# Tuning a minibinder against centromere protein X

The target is centromere protein X from sea urchins (Euechinoidea), possibly a single domain of it. Its site is mostly helical, mixing hydrophobic and charged side chains with a few loop segments.

Target sequence: MASTSTSSHEDITFKQGTIQRLLQKNFKEEKTKINKDALVLIVELSRIFVNEGACRSAQQAKSEQAMVVEPRHLEKVLPQLLLDF

The starting binder has 94 residues and four helices: DLSKEDLIAALKAAKLAILDAEDPEDQIIAILIELALSFFIGDNINDELSEDDIISVAKFFKNHPIDDEYPDTDDRMKRFKKIKKKLIKFLKKS

Here is the predicted structure of the unmutated complex.
């Protein structure tokens, strides 16, 4: 778990190697090279995706009067989340 | 009736439907579906995700504040669209 010392919200981040391997699984061509600049952008997209998912899950949890975000809250918002991105 | 199993099946079917996608937008959607499956199922779908990474994402969701307003949604979506446009450009060049 990484954190910043500033007033910014702590955001989750992903290792580029993990993202690279996930991308290679989605591309059918083994020869597809993933540009390093593209990896940086995909990591940023992934961070935005997870942050928005967390926010929507929290809103869902609040509407159910739950005390903590649970996987079922993500399950309820996930279809719309994917449609919005 | 949106069961967990139905959601997983729908996500897998959507990924298969765009597996051969040549359109960069569909490729980005496939990546997001893969990320969702990895986080949602919480297991080693492709052997490349560590359990520690998956657990960290689950804890990030669980510890997210419930009592706050989320005024940055518009900003996050604007940044997403800007970055998505740049990514499509790189995918066409590679």
């Amino acid at each position: 778990m990484a954190s910043t010392s500033t007033s910014s919200h702590e955001d989750i981040t992903f290792k580029q190697g993990t993202i690279q391997r996930l991308l290679q699984k989605n591309f059918k061509e083994e020869k597809t090279k993933i540009n390093k600049d593209a990896l940086v952008l995909i990591v940023e997209l992934s961070r935005i995706f997870v942050n928005e998912g967390a926010c929507r899950s929290a809103q869902q949890a609040k509407s159910e009067q739950a005390m903590v975000v649970e996987p079922r809250h993500l399950e309820k918002v996930l279809p719309q989340l994917l449609l919005d991105f | 009736d949106l069961s967990k199993e139905d959601l997983i099946a729908a996500l897998k079917a959507a990924k298969l439907a765009i597996l051969d996608a040549e359109d960069p937008e569909d490729q980005i959607i496939a990546i997001l579906i893969e990320l969702a499956l990895s986080f949602f199922i919480g297991d080693n779908i492709n052997d490349e995700l560590s359990e520690d990474d998956i657990i960290s994402v689950a804890k990030f969701f669980k510890n997210h504040p419930i009592d706050d307003e989320y005024p940055d949604t518009d900003d996050r979506m604007k940044r997403f669209k800007k970055i998505k446009k740049k990514l499509i450009k790189f995918l066409k060049k590679s």

Nothing here is measured in a lab: the structures and every effect on binding are computed predictions. Each mutant is built from, and compared with, the best binder so far, called the working design.

## A17L

The binder's Ala17, in helix 1, makes no steady target contact. Is predicted binding better after A17L, or not?

Result: Not better; about unchanged. The mutant has no reliable pose to interpret, and Ala17 stays.

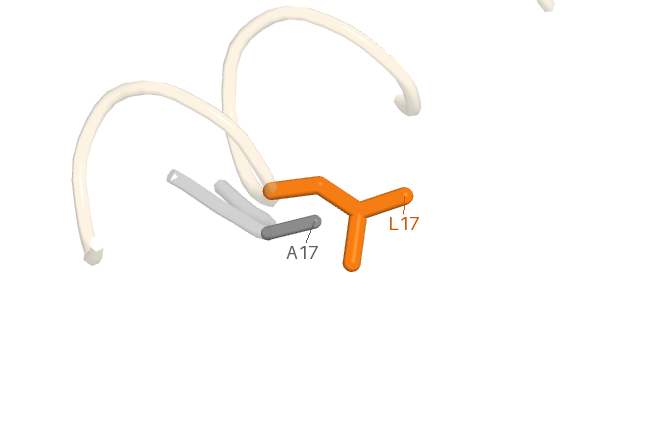
A17L, with no target residue near enough to draw; close-ups show old side chains in gray, new ones in orange and target residues in blue. These views use one predicted model apiece and draw its polar contacts as dashes; the description keeps to bonds found in a majority of the models.

## M77K

Met77, in binder helix 4, rests against the target's Asp84 and Phe85. Is M77K a good idea or a bad one for binding?

Result: A bad idea; predicted binding drops, and Met77 stays. The mutant cannot be placed confidently. Lysine's charge probably suits the phenyl ring poorly, despite the neighboring aspartate.

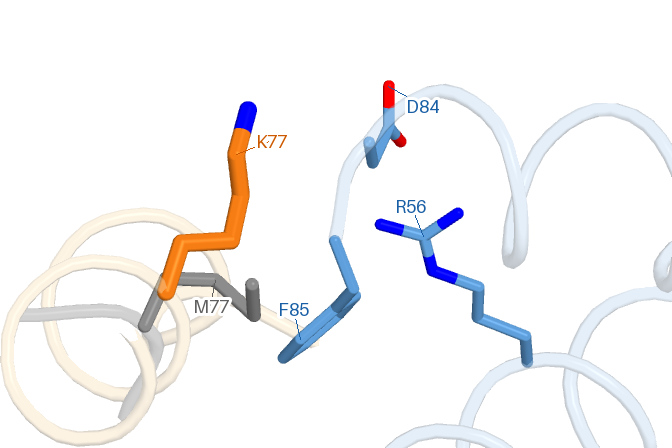
M77K with target Arg56, Asp84 and Phe85.

## Q27I/I29L

In binder helix 2, Gln27 lies against target Phe27, while Ile29 has no steady partner. Should Q27I/I29L bind worse than the working design?

Result: No, it should bind better, and both mutations carry forward. Ile27 still meets Phe27, Leu29 remains without a partner, and binder Arg79 gains target Ile48. A hydrophobic side chain plausibly suits the aromatic ring better than an amide, though neither mutation is tested alone.

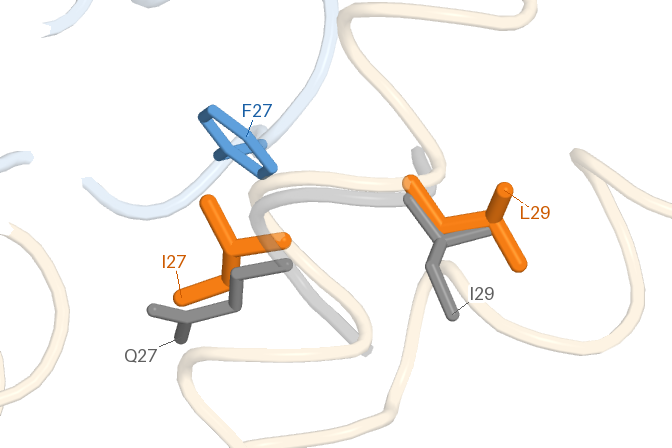
Q27I/I29L with target Phe27.

## I31V/D52E

Binder Ile31, in helix 2, contacts target Leu23 and Ile42; Asp52, in helix 3, has no steady contact. Does I31V/D52E improve predicted binding?

Result: No, it stays about level, and neither mutation is kept. Val31 retains both partners, and Glu52 forms a salt bridge with target Lys15. An exposed ion pair may add little, since water already stabilizes both charges.

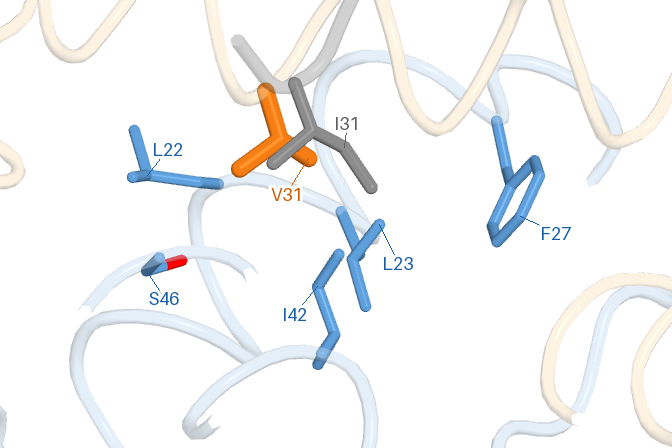
I31V with target Leu22, Leu23, Phe27, Ile42 and Ser46.

## L35V/S56A/P65G

Binder Leu35, in helix 2, meets target Ser46 and Phe49. Ser56, in helix 3, grazes target Ile12, and loop residue Pro65 grazes target Ala58. Is L35V/S56A/P65G a good or bad move?

Result: A good move; predicted affinity rises, and all three carry forward. Val35 keeps Phe49, Ala56 settles against target Phe14, and Gly65 brushes target Asn51, Ala54 and Cys55. Smaller side chains and a more flexible loop may ease the fit, but the credit cannot be divided.

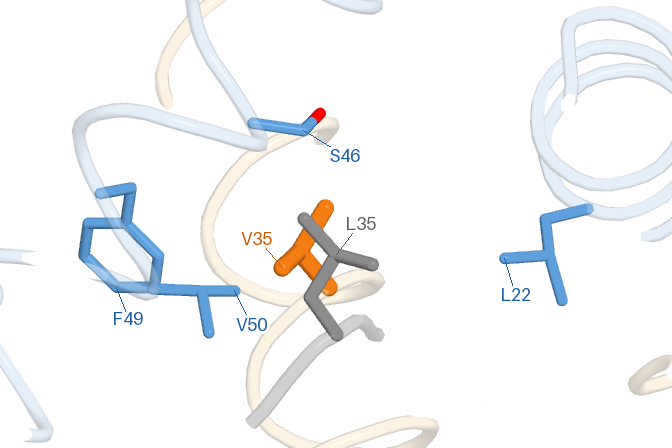
L35V with target Leu22, Ser46, Phe49 and Val50.

## F40S/D53G

Phe40, in binder helix 2, contacts target Phe49, Val50, Leu74 and Leu78. Asp53, in helix 3, lies against target Phe14 and Thr18, hydrogen bonding to Thr18 and the Lys15 backbone. Should F40S/D53G bind worse than the working design?

Result: Yes, it is predicted to be far worse and is dropped. No dependable pose emerges. Serine cannot fill a hydrophobic patch as a ring does, and glycine lacks aspartate's hydrogen-bonding side chain; either loss could be responsible.

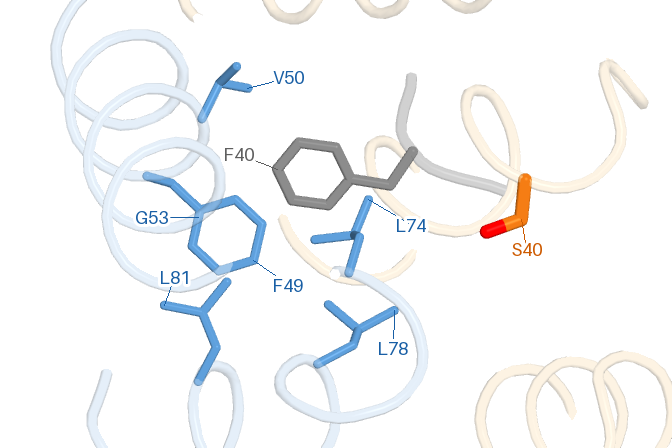
F40S, overlaid on the earlier design's pose, with target Phe49, Val50, Gly53, Leu74, Leu78 and Leu81.

## L19K/S38K

Binder Leu19, in a loop, only brushes target Asn26, while Ser38, in helix 2, sits against target Leu22. Is predicted binding better after L19K/S38K, or not?

Result: Not; it is much worse, and the pair is discarded. The mutant's placement is uncertain. A long, charged lysine may fit badly where a small serine meets leucine, although L19K could also contribute.

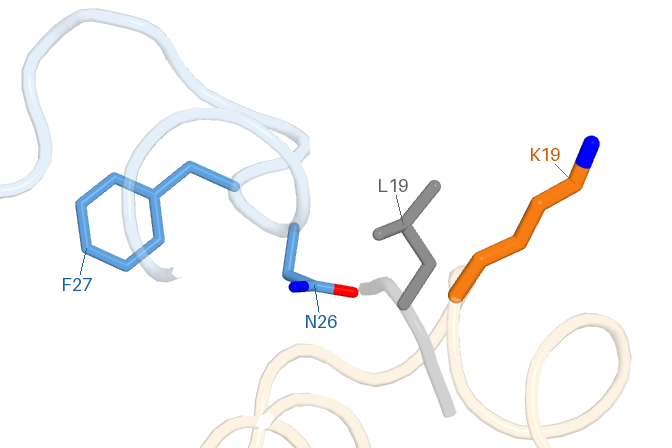
L19K with target Asn26 and Phe27.

## E48S/D68A

Both positions lie in binder loops. Glu48 forms a salt bridge with target Arg21, and Asp68 has no steady target contact. Does E48S/D68A help or hurt?

Result: It hurts; predicted binding falls sharply, and neither is kept. There is no trustworthy pose. Losing the charge opposite Arg21 is a plausible cause, but Asp68 might also support the binder's own loop.

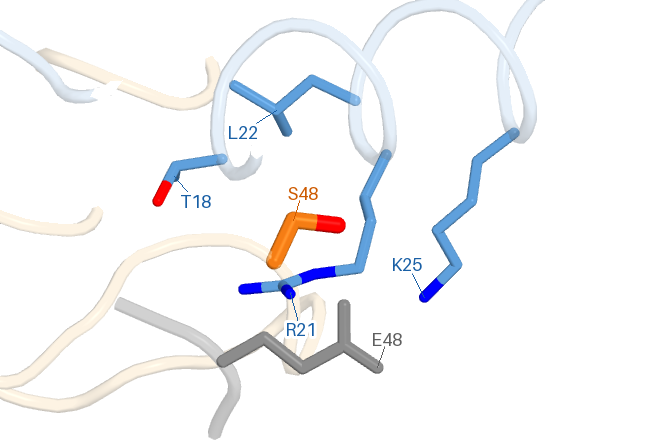
E48S with target Thr18, Arg21, Leu22 and Lys25.

## L32A

Leu32, in binder helix 2, nestles against target Phe49 and Phe85. Would L32A be expected to bind worse than the working design?

Result: Yes, far worse in the prediction, so Leu32 stays. The complex no longer has a convincing arrangement. This lone mutation suggests that the aromatic pair needs more hydrophobic bulk than a methyl group supplies.

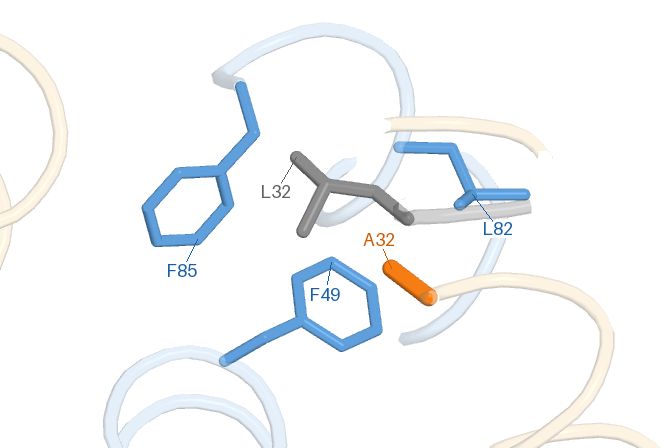
L32A with target Phe49, Leu82 and Phe85.

## L11Q/I41L

Binder Leu11, in helix 1, lightly touches target Leu78 and Leu82; Ile41, in helix 2, rests on that same Leu78. Does predicted binding improve with L11Q/I41L?

Result: No, it worsens, and the pair is rejected. Neither new residue holds a steady target contact. One mutation adds polarity and the other moves a side-chain branch, together probably leaving these target leucines less well covered.

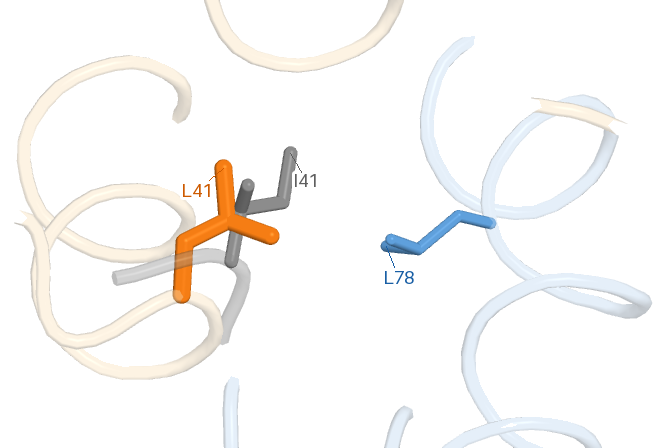
I41L with target Leu78.

## I28F/F61H

Ile28, in binder helix 2, grazes target Leu45. Phe61, in helix 3, contacts target Ala54, Ser57, Val69 and Leu74. Is I28F/F61H a good idea or a bad one?

Result: A bad one; predicted binding drops steeply, and both are discarded. No reliable pose is found. Histidine may be too polar for this largely hydrophobic pocket, or phenylalanine too bulky at position 28.

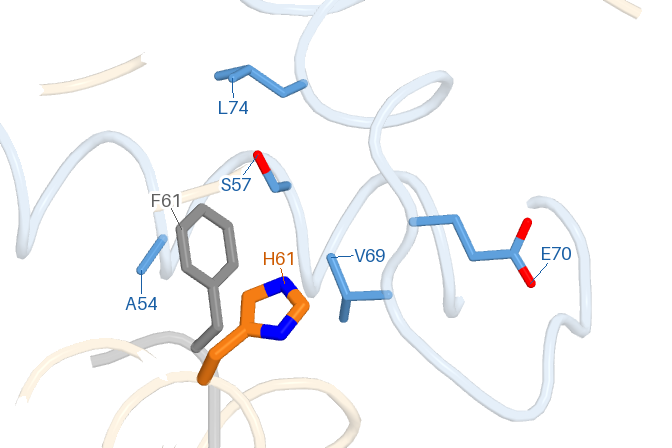
F61H with target Ala54, Ser57, Val69, Glu70 and Leu74.

## A36L

Binder Ala36, in helix 2, sits against target Phe49 and Leu78. Should A36L bind worse than the working design?

Result: Yes, predicted binding is worse, and the mutation is not adopted here. Leu36 keeps Phe49 but loses Leu78. The pose shifts, and binder Leu32 parts from target Phe85. In this setting, the extra bulk seems to push neighboring contacts out of place.

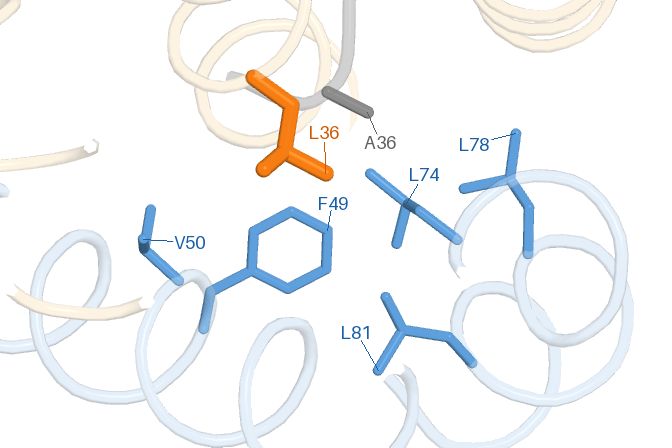
A36L with target Phe49, Val50, Leu74, Leu78 and Leu81.

## F60I/S94Q

Phe60, in binder helix 3, meets target Ile12, Arg47, Val50 and Asn51. The terminal Ser94 has no steady partner. Is predicted binding better after F60I/S94Q, or not?

Result: Better, yes, and both carry forward. Ile60 keeps those partners except Arg47, Gln94 brushes target Asn35, and binder His64 gains a hydrogen bond to target Asn51. The smaller isoleucine may let the adjoining loop settle, though its effect is not isolated.

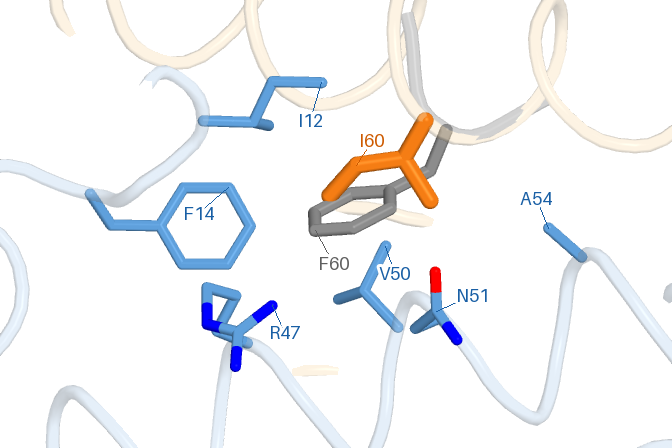
F60I with target Ile12, Phe14, Arg47, Val50, Asn51 and Ala54.

## A36L/L87A

Binder Ala36 still contacts target Phe49 and Leu78, while Leu87, in helix 4, meets target Ala38, Leu41, Ile42 and Leu45. Is A36L/L87A a good or bad move?

Result: A good move; predicted affinity rises, and both carry forward. Leu36 retains only Phe49 and Ala87 only Leu41, while binder helix 1 gains target Pro71 and Arg72. Trimming position 87 might accommodate the bulk at 36. However, F60I/S94Q has also arrived since A36L was tested alone, so L87A cannot take sole credit.

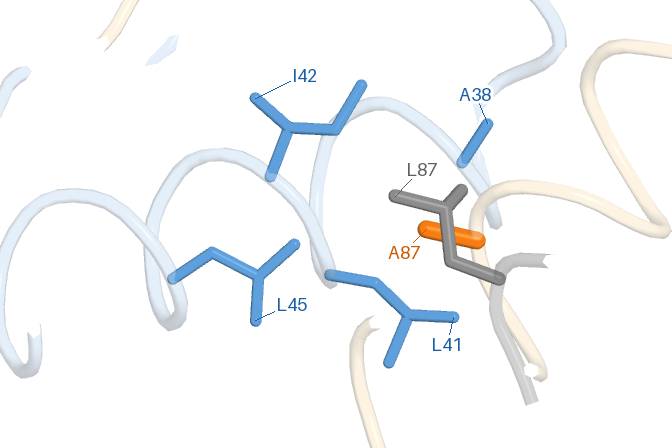
L87A with target Ala38, Leu41, Ile42 and Leu45.

## E48D/I66D

In the binder's loops, Glu48 now lies against target Leu22 and forms a salt bridge with target Lys25. Ile66 contacts target Ala61, Lys62, Met67, Val68 and Val69. Should E48D/I66D bind worse than the working design?

Result: Yes, it is predicted to be worse and is dropped. Asp48 preserves its contacts and adds a backbone hydrogen bond to target Arg21, whereas Asp66 loses every steady contact. The likelier culprit is therefore the charge facing a mostly nonpolar patch.

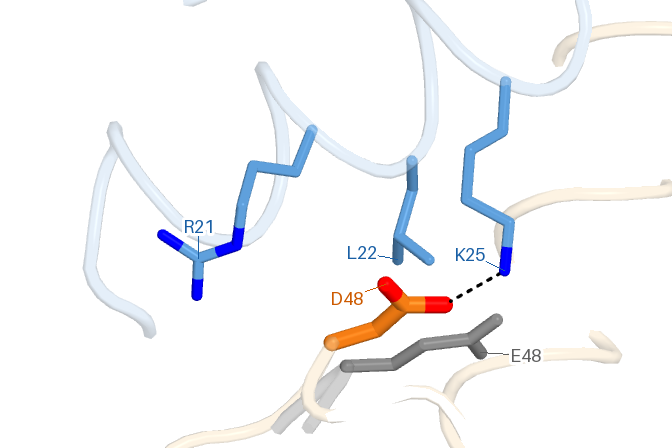
E48D with target Arg21, Leu22 and Lys25.

## I31V

Ile31, in binder helix 2, now contacts target Leu22 and Leu23. Does I31V alone improve predicted binding?

Result: Yes, and it carries forward. Val31 keeps both partners, so the contacts do not explain the gain. The earlier neutral outcome may reflect the accompanying D52E or the different surrounding sequence.

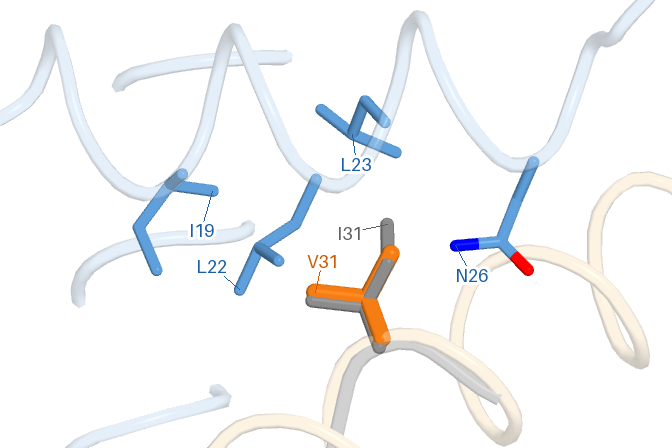
I31V with target Ile19, Leu22, Leu23 and Asn26.

## E34Q/L91V

Binder Glu34, in helix 2, lies against target Leu22 and hydrogen bonds to target Asn26. Leu91, in helix 4, meets target Phe27, Ala38 and Ile42. Does E34Q/L91V help or hurt?

Result: It hurts; predicted binding drops, and neither is kept. Gln34 retains Leu22 but loses the hydrogen bond, and Val91 reaches only Phe27. A weaker hydrogen-bond acceptor and a shorter hydrophobic side chain could each contribute.

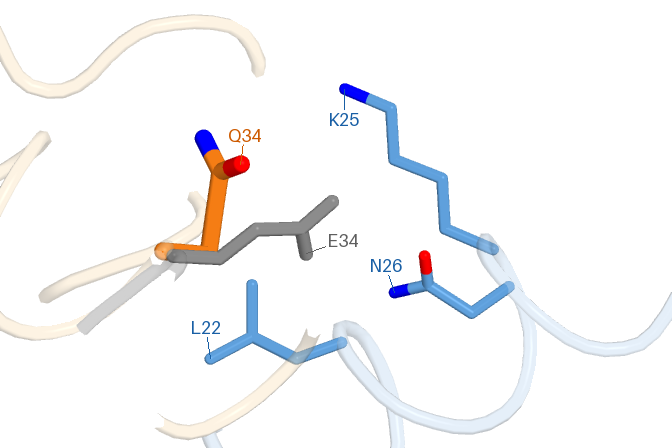
E34Q with target Leu22, Lys25 and Asn26.

## L37V/H64E

Leu37, in binder helix 2, has no steady target contact; loop residue His64 rests against target Asn51, Ala54 and Cys55. Should L37V/H64E bind worse than the working design?

Result: Yes, worse in the prediction, so it is discarded. Val37 gains target Leu74, while Glu64 trades histidine's partners for target Ala58 and a salt bridge with target Lys62. The new ion pair may not repay the lost packing, though L37V could share the blame.

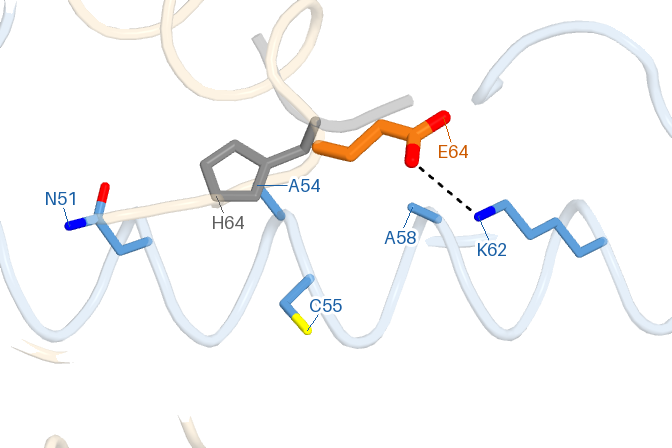
H64E with target Asn51, Ala54, Cys55, Ala58 and Lys62.

## What this target wants from a binder

The overall best design carries Q27I/I29L/I31V/L35V/A36L/S56A/F60I/P65G/L87A/S94Q. It has a confidently modelled interface and is predicted to bind far better than the start.

Final sequence: DLSKEDLIAALKAAKLAILDAEDPEDIILAVLIEVLLSFFIGDNINDELSEDDIIAVAKIFKNHGIDDEYPDTDDRMKRFKKIKKKAIKFLKKQ

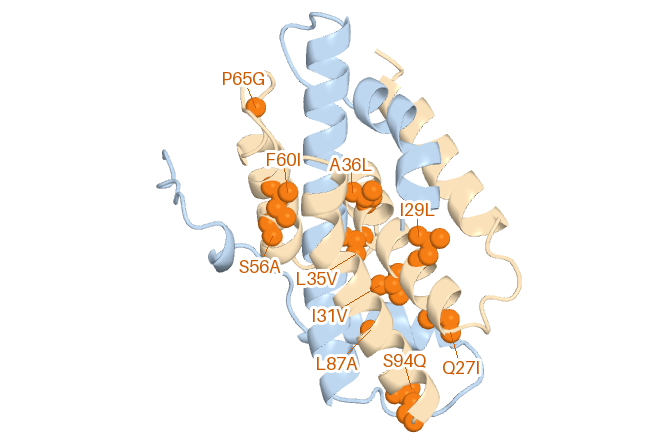
The final complex, with the target pale blue, the binder pale orange and side chains that differ from the start as orange spheres.

The predictions favor a broad hydrophobic interface. Single mutations support leucine at binder position 32, against target Phe49; methionine at 77, against target Phe85; and, in the final setting, valine at 31, against target Leu22 and Leu23. Combined mutations suggest keeping binder Phe40 and Phe61 near target Leu74, Ile66 against the target loop from Met67 to Val69, and Leu91 against target Phe27, Ala38 and Ile42. Binder Phe80 and Ile83 cover target Leu45 but remain untested.

Among polar contacts, the predictions lean toward an acid at binder position 48 facing target Arg21 and Lys25, Asp53 beside target Thr18, and Glu34 beside target Asn26, although none is tested alone.

They disfavor charged or polar replacements at hydrophobic contacts, and trading packing for a salt bridge. Size depends on context: smaller residues at binder positions 35, 56, 60 and 87 appear in improved mutants, while leucine at 36 is favored only alongside other changes.